# Mutating an antibody against an aromatic, charged surface of RlpA

The site on RlpA, a probable endolytic peptidoglycan transglycosylase from Cyanophyceae, posed a mixed chemical problem. Aromatic rings lay among arginines and aspartates, so an antibody Fv had to cover nonpolar surface without leaving buried charges unpaired. All structures and outcomes here were computed, and none rested on a binding measurement.

Target sequence: MAAHGLGETRQTFNGTASWYGPYFHGRQTATGETFNQHDLTAAHKTLPFGTYLKVRNQLNGKSVVVRINDRGPYIGDRSLDLSYAAAQCLGGDRVGLIPYQATILAPGVPQAWQSDVVATLP

Starting Fv: VH: EVKLVESGPELKKPGETVKISCKASGFTSPDNVINWVKQAPGKGLKWMGWIQMNTGQQTYADDFKGRFAFSLETSASTAYLQINNLKNEDTATYFCARDKGREPGFAYWGQGTTLTVSS VL: DIVMTQAPATLSVTPGDRVSLSCRASQSIYFFLYWYQQKSHESPRLLLKYGSIPASGIPSRFSGSGSGSDFTLTINSVEPEDVGMYYCQNAFELPTTFGGGTKLEIK

Backbone model:
């Protein structure tokens, strides 16, 4: 289930991301879902489960869309934990932490005069 | 407070069976595994595997596939390590340990259970 | 399996010395490296996470560096209470593996 039909909202935030290694593959997330390192998912302390984020690596400009399916990280200077696949999409190489900007995505319910176009809901 | 408390020392003869317990308290995460780590006298740490507390799913390191079995008593928040057909080489301290849920490092350790296997 | 190699096997030092312990992985483990201290007759204690981040309650004299396959634990000014074994751990993939350890002792 891709982020098809979603558009960027005005809600953005910055932070520092890390990522899960294969060590966690097959363990369960906070939703009870089995973590699959090849899915585009992430952990966040408070965002509702099922939230989609467009995450942009501020060092190289690469982006990936992830779905929030887990809680954490609880290490003080990190605010997002990416799946391995998501981290690879953002550049693949790691110095450990990724400075990011995230934009919350939402289903497009365009203005009444916009049709067939997925747009950001306010 | 997260805490792991292991059962007391064991003295056994070769061929016997031992069952070591690890009682966990203070854990609230749904992703909650108990790791088992062997330390032979004067030797380093060797990961044996883990058991997922919420599902009972077990993973064993290759050297511990066979005579070793992990189990749970979920009503008592207790994990068990059973070693069948004991050998002299099983003499070691056995630790239970766990990570913090989304951090792989073992932040929590039991006090260790010393097992002595001798004729 | 990822083999973790620690050097030296033993360090004999004087209190106040700055010491460095080496840990090398047989392949890249990126930053998924954890350090432990084990004092005589005690359980291991988590010292550093992700190769460099102190765990809760760890004195500031302990620091770490490195990524990929080469990692270093540094004790800036050794205290007598630091005597014990130091282990590194691969936590990138299963099986999670430990190095053979470095024994720190006071001359």
């Amino acid at each position: 289930m891709a982020a098809h039909g979603l558009g960027e909202t005005r809600q953005t935030f910055n932070g520092t991301a890390s990522w899960y290694g294969p060590y966690f593959h097959g363990r369960q997330t906070a939703t009870g879902e089995t973590f699959n390192q090849h899915d585009l998912t992430a952990a966040h302390k408070t965002l509702p489960f099922g939230t989609y984020l467009k995450v942009r690596n501020q060092l190289n400009g690469k982006s990936v869309v992830v779905r929030i399916n887990d809680r954490g990280p609880y290490i003080g200077d990190r605010s997002l934990d990416l799946s391995y696949a998501a981290a690879q999409c953002l550049g693949g190489d790691r110095v450990g932490l990724i400075p990011y900007q995230a934009t919350i995505l939402a289903p497009g319910v365009p203005q009444a005069w916009q049709s067939d176009v997925v747009a950001t809901l306010p | 407070e997260v805490k792991l408390v292991e059962s007391g020392p064991e003295l056994k003869k070769p061929g016997e069976t031992v069952k070591i317990s690890c009682k966990a308290s203070g854990f609230t995460s749904p992703d909650n595994v108990i790791n088992w780590v062997k330390q032979a006298p004067g030797k380093g740490l060797k990961w044996m595997g883990w058991i997922q507390m919420n599902t009972g799913q077990q993973t064993y390191a290759d050297d511990f596939k066979g005579r070793f079995a992990f189990s749970l008593e979920t009503s008592a928040s207790t994990a068990y390590l059973q070693i069948n057909n004991l050998k002299n080489e099983d003499t070691a301290t056995y630790f239970c340990a766990r990570d913090k849920g989304r951090e792989p490092g073992f932040a929590y350790w039991g006090q260790g259970t010393t097992l002595t296997v001798s004729s | 399996d990822i083999v973790m190699t620690q050097a030296p096997a033993t360090l004999s030092v004087t209190p106040g010395d700055r010491v460095s312990l080496s840990c090398r992985a047989s392949q890249s483990i990126y930053f998924f490296l954890y350090w432990y201290q084990q004092k005589s007759h005690e359980s291991p204690r988590l010292l550093l996470k992700y190769g460099s981040i102190p765990a809760s309650g760890i004195p500031s004299r302990f620091s770490g560096s490195g990524s990929g396959s080469d990692f270093t634990l540094t004790i800036n000014s050794v205290e007598p209470e630091d005597v014990g074994m130091y282990y590194c751990q691969n936590a990138f993939e299963l099986p999670t593996t430990f190095g053979g350890g470095t024994k720190l002792e006071i001359k």

Numbering is sequential along each chain and follows no antibody scheme. Antibody residues are labelled heavy-chain or light-chain, and unlabelled residues belong to the target. Each candidate was made from, and compared with, the best design so far, called the template.

## 1. Heavy-chain Asp99 to Pro, light-chain Tyr30 to Ser

Heavy-chain Asp99, in CDR-H3, hydrogen-bonded to Tyr23 and formed a salt bridge with Arg27, while light-chain Tyr30, in CDR-L1, lay against Trp19. Changing them to Pro and Ser greatly impaired predicted binding.

No reliable pose emerged, and the template stood. Losing the carboxylate, losing the ring or distorting CDR-H3 could each have contributed.

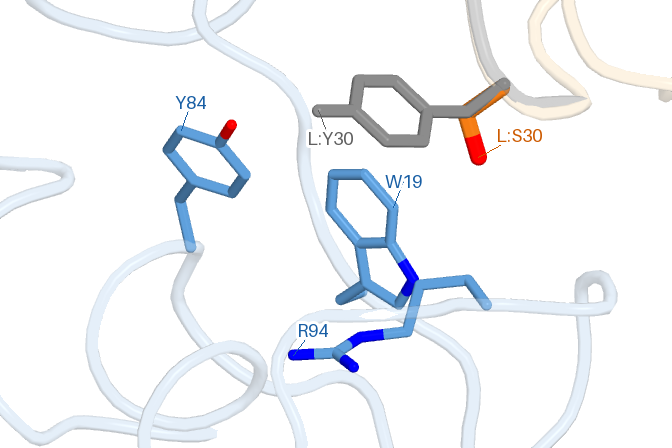
Light-chain Tyr30 to Ser, overlaid on the template pose near Trp19, Tyr84 and Arg94, with the old side chain gray, the new one orange and target residues blue. Here and below, any dashes link polar atoms that lie close in one sampled model; the discussion ignores those that don't recur across predictions.

## 2. Light-chain Ile53 to Tyr

Light-chain Ile53, in CDR-L2, touched Ile75. With Tyr introduced, the computed verdict was improvement, and this candidate became the template.

The ring reached both Ile75 and Gly76, probably covering more of this loop, where glycine leaves the backbone accessible.

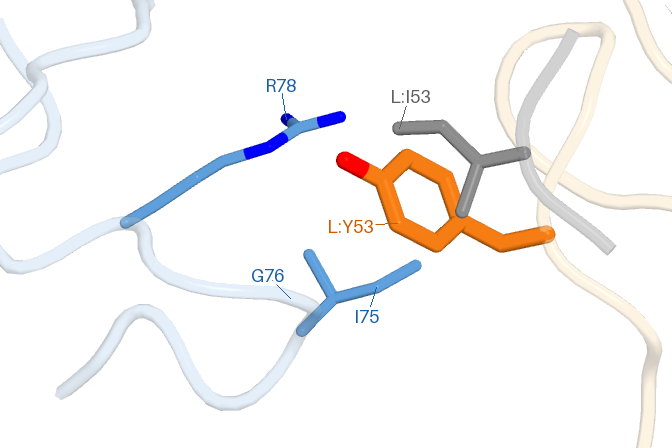
Light-chain Ile53 to Tyr, with Ile75, Gly76 and Arg78.

## 3. Light-chain Phe32 to Val, Ala91 to Met and Phe92 to Arg

Light-chain Phe32 contacted Trp19 and Gly21, and light-chain Ala91 grazed Tyr23. Light-chain Phe92, in CDR-L3, covered Trp19, Gly21, Pro22 and Tyr84 and shared a backbone hydrogen bond with Tyr23. The Val, Met and Arg variant was predicted to bind about as strongly as the template, which was retained.

The valine lost steady contact, but the methionine packed against Tyr23, and the arginine touched Trp19 and hydrogen-bonded to the Tyr20 backbone. Gains may have offset losses.

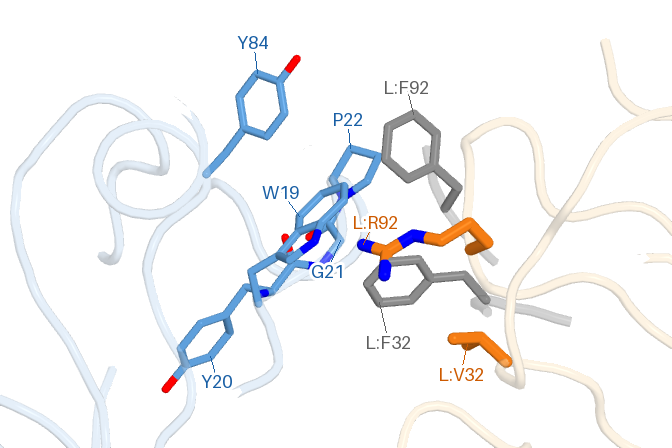
Light-chain Phe92 to Arg and Phe32 to Val, with Trp19, Tyr20, Gly21, Pro22 and Tyr84.

## 4. Heavy-chain Pro30 to Ala, light-chain Tyr50 to Asp

Heavy-chain Pro30 had no persistent target contact, whereas light-chain Tyr50, in CDR-L2, rested on Ile75 and Arg78. Changing them to Ala and Asp enhanced predicted binding, and both mutations were carried forward.

The aspartate formed a salt bridge with Arg78. Charge pairing was the likelier cause, although the alanine, also out of contact, could have acted through loop shape.

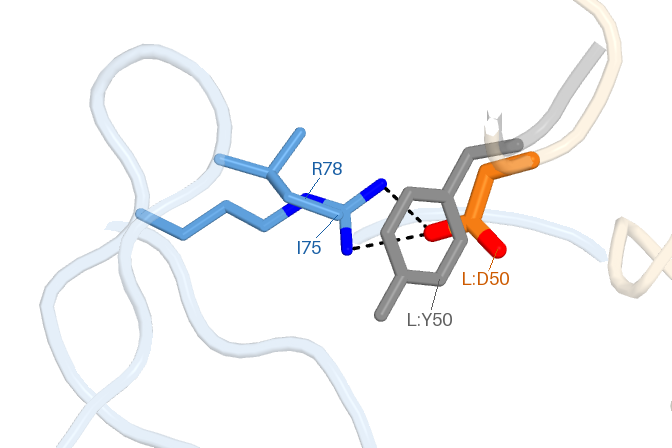
Light-chain Tyr50 to Asp, with Ile75 and Arg78.

## 5. Heavy-chain Arg102 to Phe

Heavy-chain Arg102, in CDR-H3, formed a salt bridge with Asp70 and hydrogen-bonded to the Arg71 backbone. With Phe introduced, the computed verdict was essentially no change, and the template stood.

The ring packed against Tyr74 instead. Either this compensated, or the polar contacts had barely repaid the cost of shedding water.

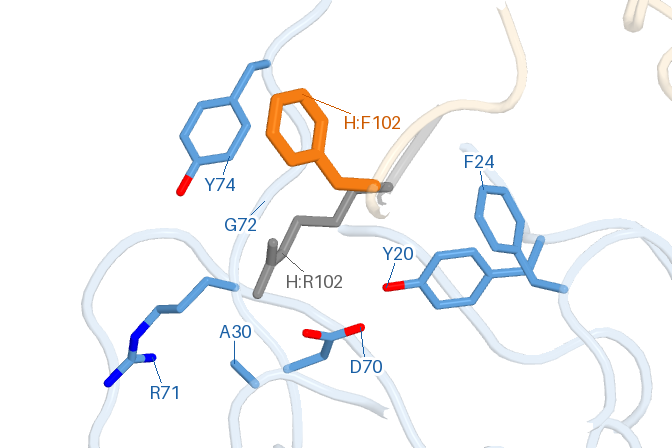
Heavy-chain Arg102 to Phe, with nearby residues including Asp70, Arg71 and Tyr74.

## 6. Light-chain Leu94 to Phe and Thr96 to Glu

Light-chain Leu94 and Thr96, in CDR-L3, both pressed against Tyr23. The Phe and Glu variant was predicted to bind far less strongly and was discarded.

The phenylalanine still contacted Tyr23, but the glutamate scarcely did. Light-chain Phe92 lost its Gly21 contact and its backbone bond to Tyr23. Added bulk or an unpaired charge may have disturbed the fit around this tyrosine.

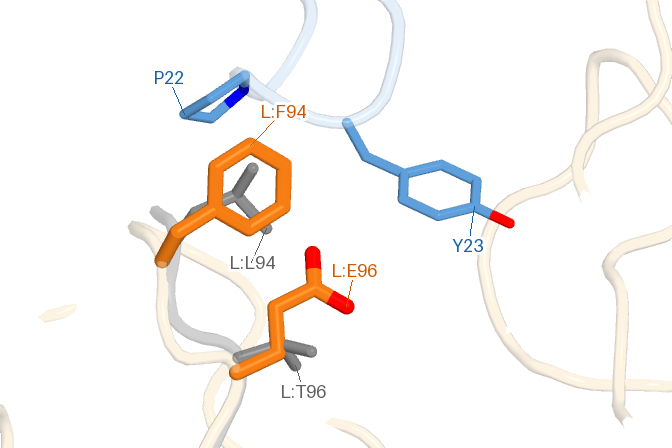
Light-chain Leu94 to Phe and Thr96 to Glu near Pro22 and Tyr23, with the template overlaid on the new pose.

## 7. Heavy-chain Gln52 to Asn, Asp99 to Glu and Gly101 to Asn

Heavy-chain Gln52, in CDR-H2, hydrogen-bonded to the Gly26 backbone, heavy-chain Asp99 engaged Tyr23 and Arg27, and heavy-chain Gly101 brushed Phe24 and Arg27. Changing them to Asn, Glu and Asn enhanced predicted binding, and all three entered the template.

The longer glutamate kept both polar interactions and added packing against Tyr23. Heavy-chain Asn101 reached Tyr74, while heavy-chain Asn52 only grazed Gln28. Heavy-chain Arg102 settled against Tyr20 and Phe24, although near the like charge of Arg27. Fuller packing around CDR-H3 plausibly helped, but no single mutation could be credited.

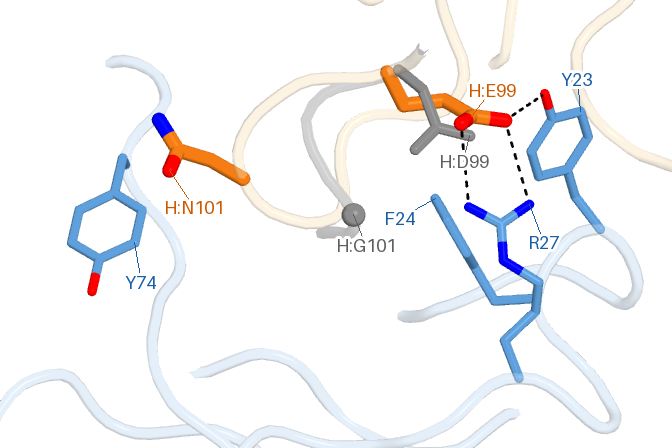
Heavy-chain Asp99 to Glu and Gly101 to Asn, with Tyr23, Phe24, Arg27 and Tyr74.

## 8. Heavy-chain Asp31 to Phe, light-chain Phe31 to Trp

Heavy-chain Asp31, in CDR-H1, formed a salt bridge with Arg27, and light-chain Phe31 contacted Trp19 and Gly96. With Phe and Trp introduced, respectively, the computed verdict was impairment, and the template stood.

The new phenylalanine lay against Gln28, and the tryptophan merely kept its predecessor's partners. The lost salt bridge seemed the likelier cause, though crowding by the larger ring remained possible.

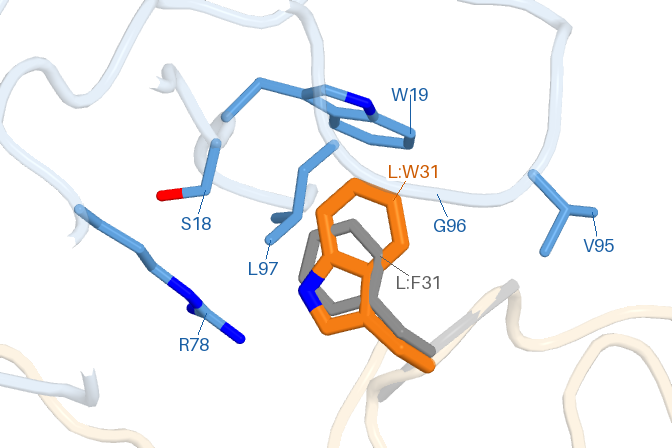
Light-chain Phe31 to Trp, with nearby residues including Trp19 and Gly96.

## 9. Heavy-chain Asn52 to Ile and Arg102 to Tyr, light-chain Phe92 to Leu

Heavy-chain Asn52 grazed Gln28, and heavy-chain Arg102 engaged Tyr20, Phe24, Gln28 and Asp70. Light-chain Phe92 covered Trp19, Gly21 and Pro22. The Ile, Tyr and Leu variant was predicted to bind far less strongly and was discarded.

The isoleucine and tyrosine made only glancing contacts. The leucine kept Pro22 and the backbone bond to Tyr23 but released Trp19 and Gly21. Thinner packing in both chains may have explained the decline.

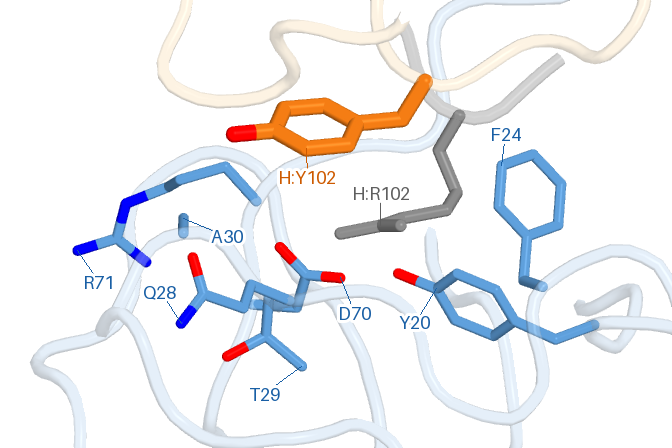
Heavy-chain Arg102 to Tyr, with nearby residues including Tyr20, Phe24, Gln28 and Asp70.

## 10. Heavy-chain Pro104 to Leu, light-chain Phe31 to Asn

Heavy-chain Pro104 packed against Tyr23 and Phe24, with its backbone hydrogen-bonded to Tyr23. Light-chain Phe31 contacted Trp19 and Gly96. Changing them to Leu and Asn impaired predicted binding, so the template stood.

The leucine kept only the Tyr23 packing, and the asparagine left Trp19 and hardly reached Gly96. Losing either proline's rigidity or the aromatic surface could have mattered.

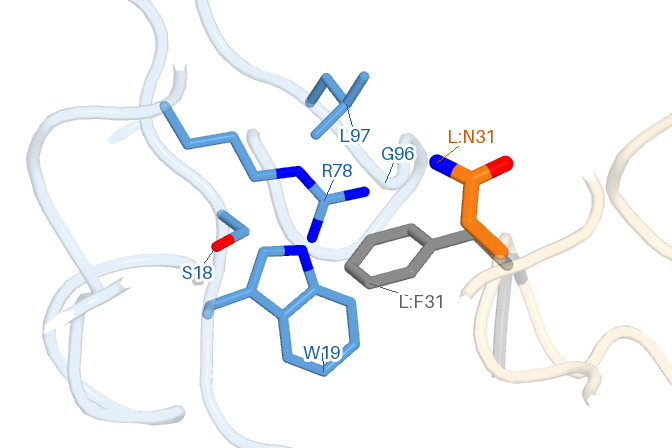
Light-chain Phe31 to Asn, with nearby residues including Trp19 and Gly96.

## 11. Heavy-chain Asn52 to Lys, light-chain Tyr30 to Arg and Phe92 to Met

Heavy-chain Asn52 lightly touched Gln28, light-chain Tyr30 contacted Trp19 and Asp93, and light-chain Phe92 spanned Trp19, Gly21 and Pro22. With Lys, Arg and Met introduced, the computed verdict was severe impairment, and the template stood.

The lysine and arginine hydrogen-bonded to the backbones of Gly26 and Trp19, respectively. However, the methionine released Trp19 and Gly21, as leucine had, and light-chain Phe31 also left Trp19. The new bonds apparently could not offset lost aromatic packing or added positive charge near the target's arginines.

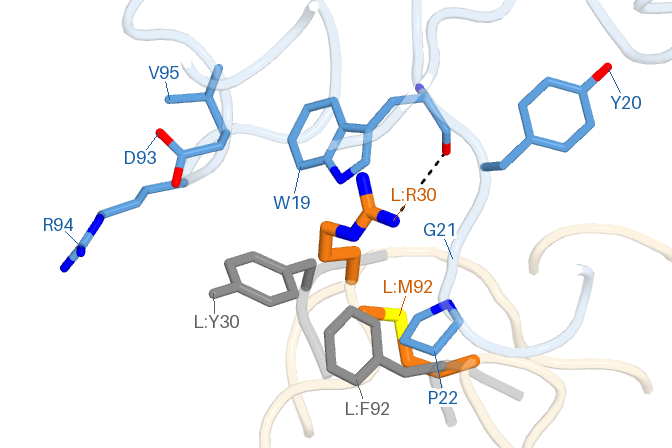
Light-chain Phe92 to Met and Tyr30 to Arg, with nearby residues including Trp19, Gly21, Pro22 and Arg94.

## 12. Heavy-chain Arg102 to Ser

Heavy-chain Arg102 contacted Tyr20 and Phe24, bonded to Asp70 and the Gln28 backbone, and sat near Arg27. The Ser variant was expected to bind about as strongly and was not adopted.

Serine only skimmed Tyr20, Phe24 and Asp70. Together with the Phe result, this suggested that the arginine contributed little overall, perhaps because desolvation and repulsion from Arg27 cancelled its contacts.

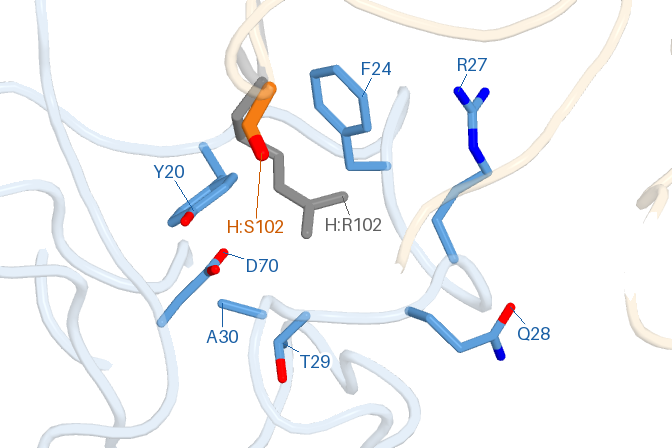
Heavy-chain Arg102 to Ser, with nearby residues including Tyr20, Phe24, Arg27 and Asp70.

## 13. Heavy-chain Asn101 to Asp, light-chain Tyr30 to Phe

Heavy-chain Asn101 rested on Tyr74, and light-chain Tyr30 on Trp19 and Asp93. Changing them to Asp and Phe had no net effect on predicted binding, and the template stood.

Both replacements kept these contacts, suggesting that shape mattered more than the amide or hydroxyl.

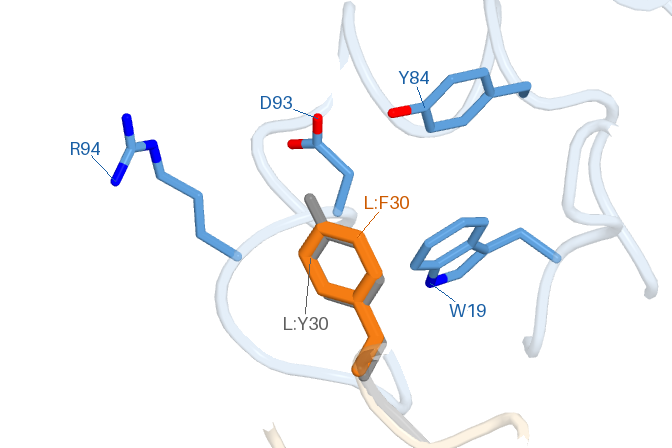
Light-chain Tyr30 to Phe, with Trp19, Tyr84, Asp93 and Arg94.

## 14. Light-chain Asp50 to Met

Light-chain Asp50 formed a salt bridge with Arg78. With Met introduced, the computed verdict was impairment, and the aspartate stayed.

Methionine packed against Ile75 and Arg78, much as the original tyrosine had, and heavy-chain Pro104 lost its backbone bond to Tyr23. This single mutation supported the inference that Arg78 was better served by a countercharge than by packing.

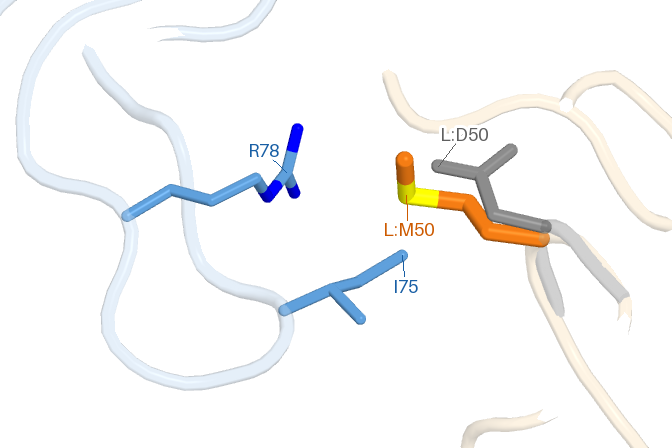
Light-chain Asp50 to Met, with Ile75 and Arg78.

## The final design and what the target favored

Candidate 7 was the best design overall, with a confidently modelled interface and far better predicted binding than the starting Fv. It carried heavy-chain Ala30, Asn52, Glu99 and Asn101 and light-chain Asp50 and Tyr53.

Final Fv: VH: EVKLVESGPELKKPGETVKISCKASGFTSADNVINWVKQAPGKGLKWMGWINMNTGQQTYADDFKGRFAFSLETSASTAYLQINNLKNEDTATYFCAREKNREPGFAYWGQGTTLTVSS VL: DIVMTQAPATLSVTPGDRVSLSCRASQSIYFFLYWYQQKSHESPRLLLKDGSYPASGIPSRFSGSGSGSDFTLTINSVEPEDVGMYYCQNAFELPTTFGGGTKLEIK

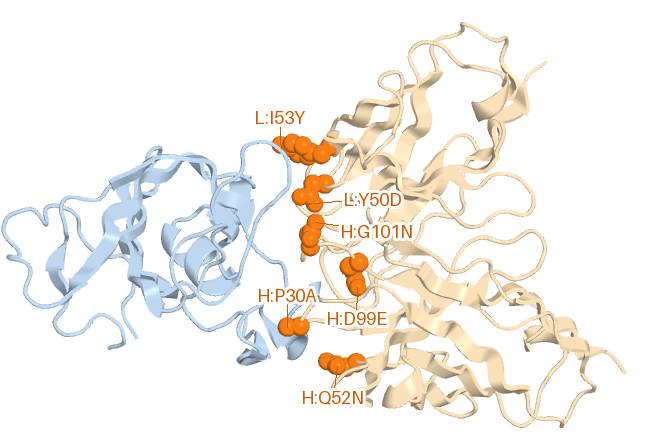
The final complex, with the target pale blue, the antibody pale orange and side chains that differ from the start shown as orange spheres.

The predictions favored carboxylates facing the target's arginines: light-chain Asp50 at Arg78 and, on less direct evidence, heavy-chain Asp31 and Glu99 at Arg27. They also favored light-chain Tyr53 over Ile75 and Gly76, and generally aromatic rings at light-chain positions 30, 31 and 92 around Trp19. Tyr23 appeared to need a close fit from heavy-chain Glu99 and Pro104 and light-chain Leu94 and Thr96. Heavy-chain position 102 tolerated Arg, Phe or Ser.

The changes to avoid, judged mostly from combined mutations, were removing those carboxylates, adding bulk together with charge at light-chain positions 94 and 96, and stripping rings from around Trp19 without compensating contacts.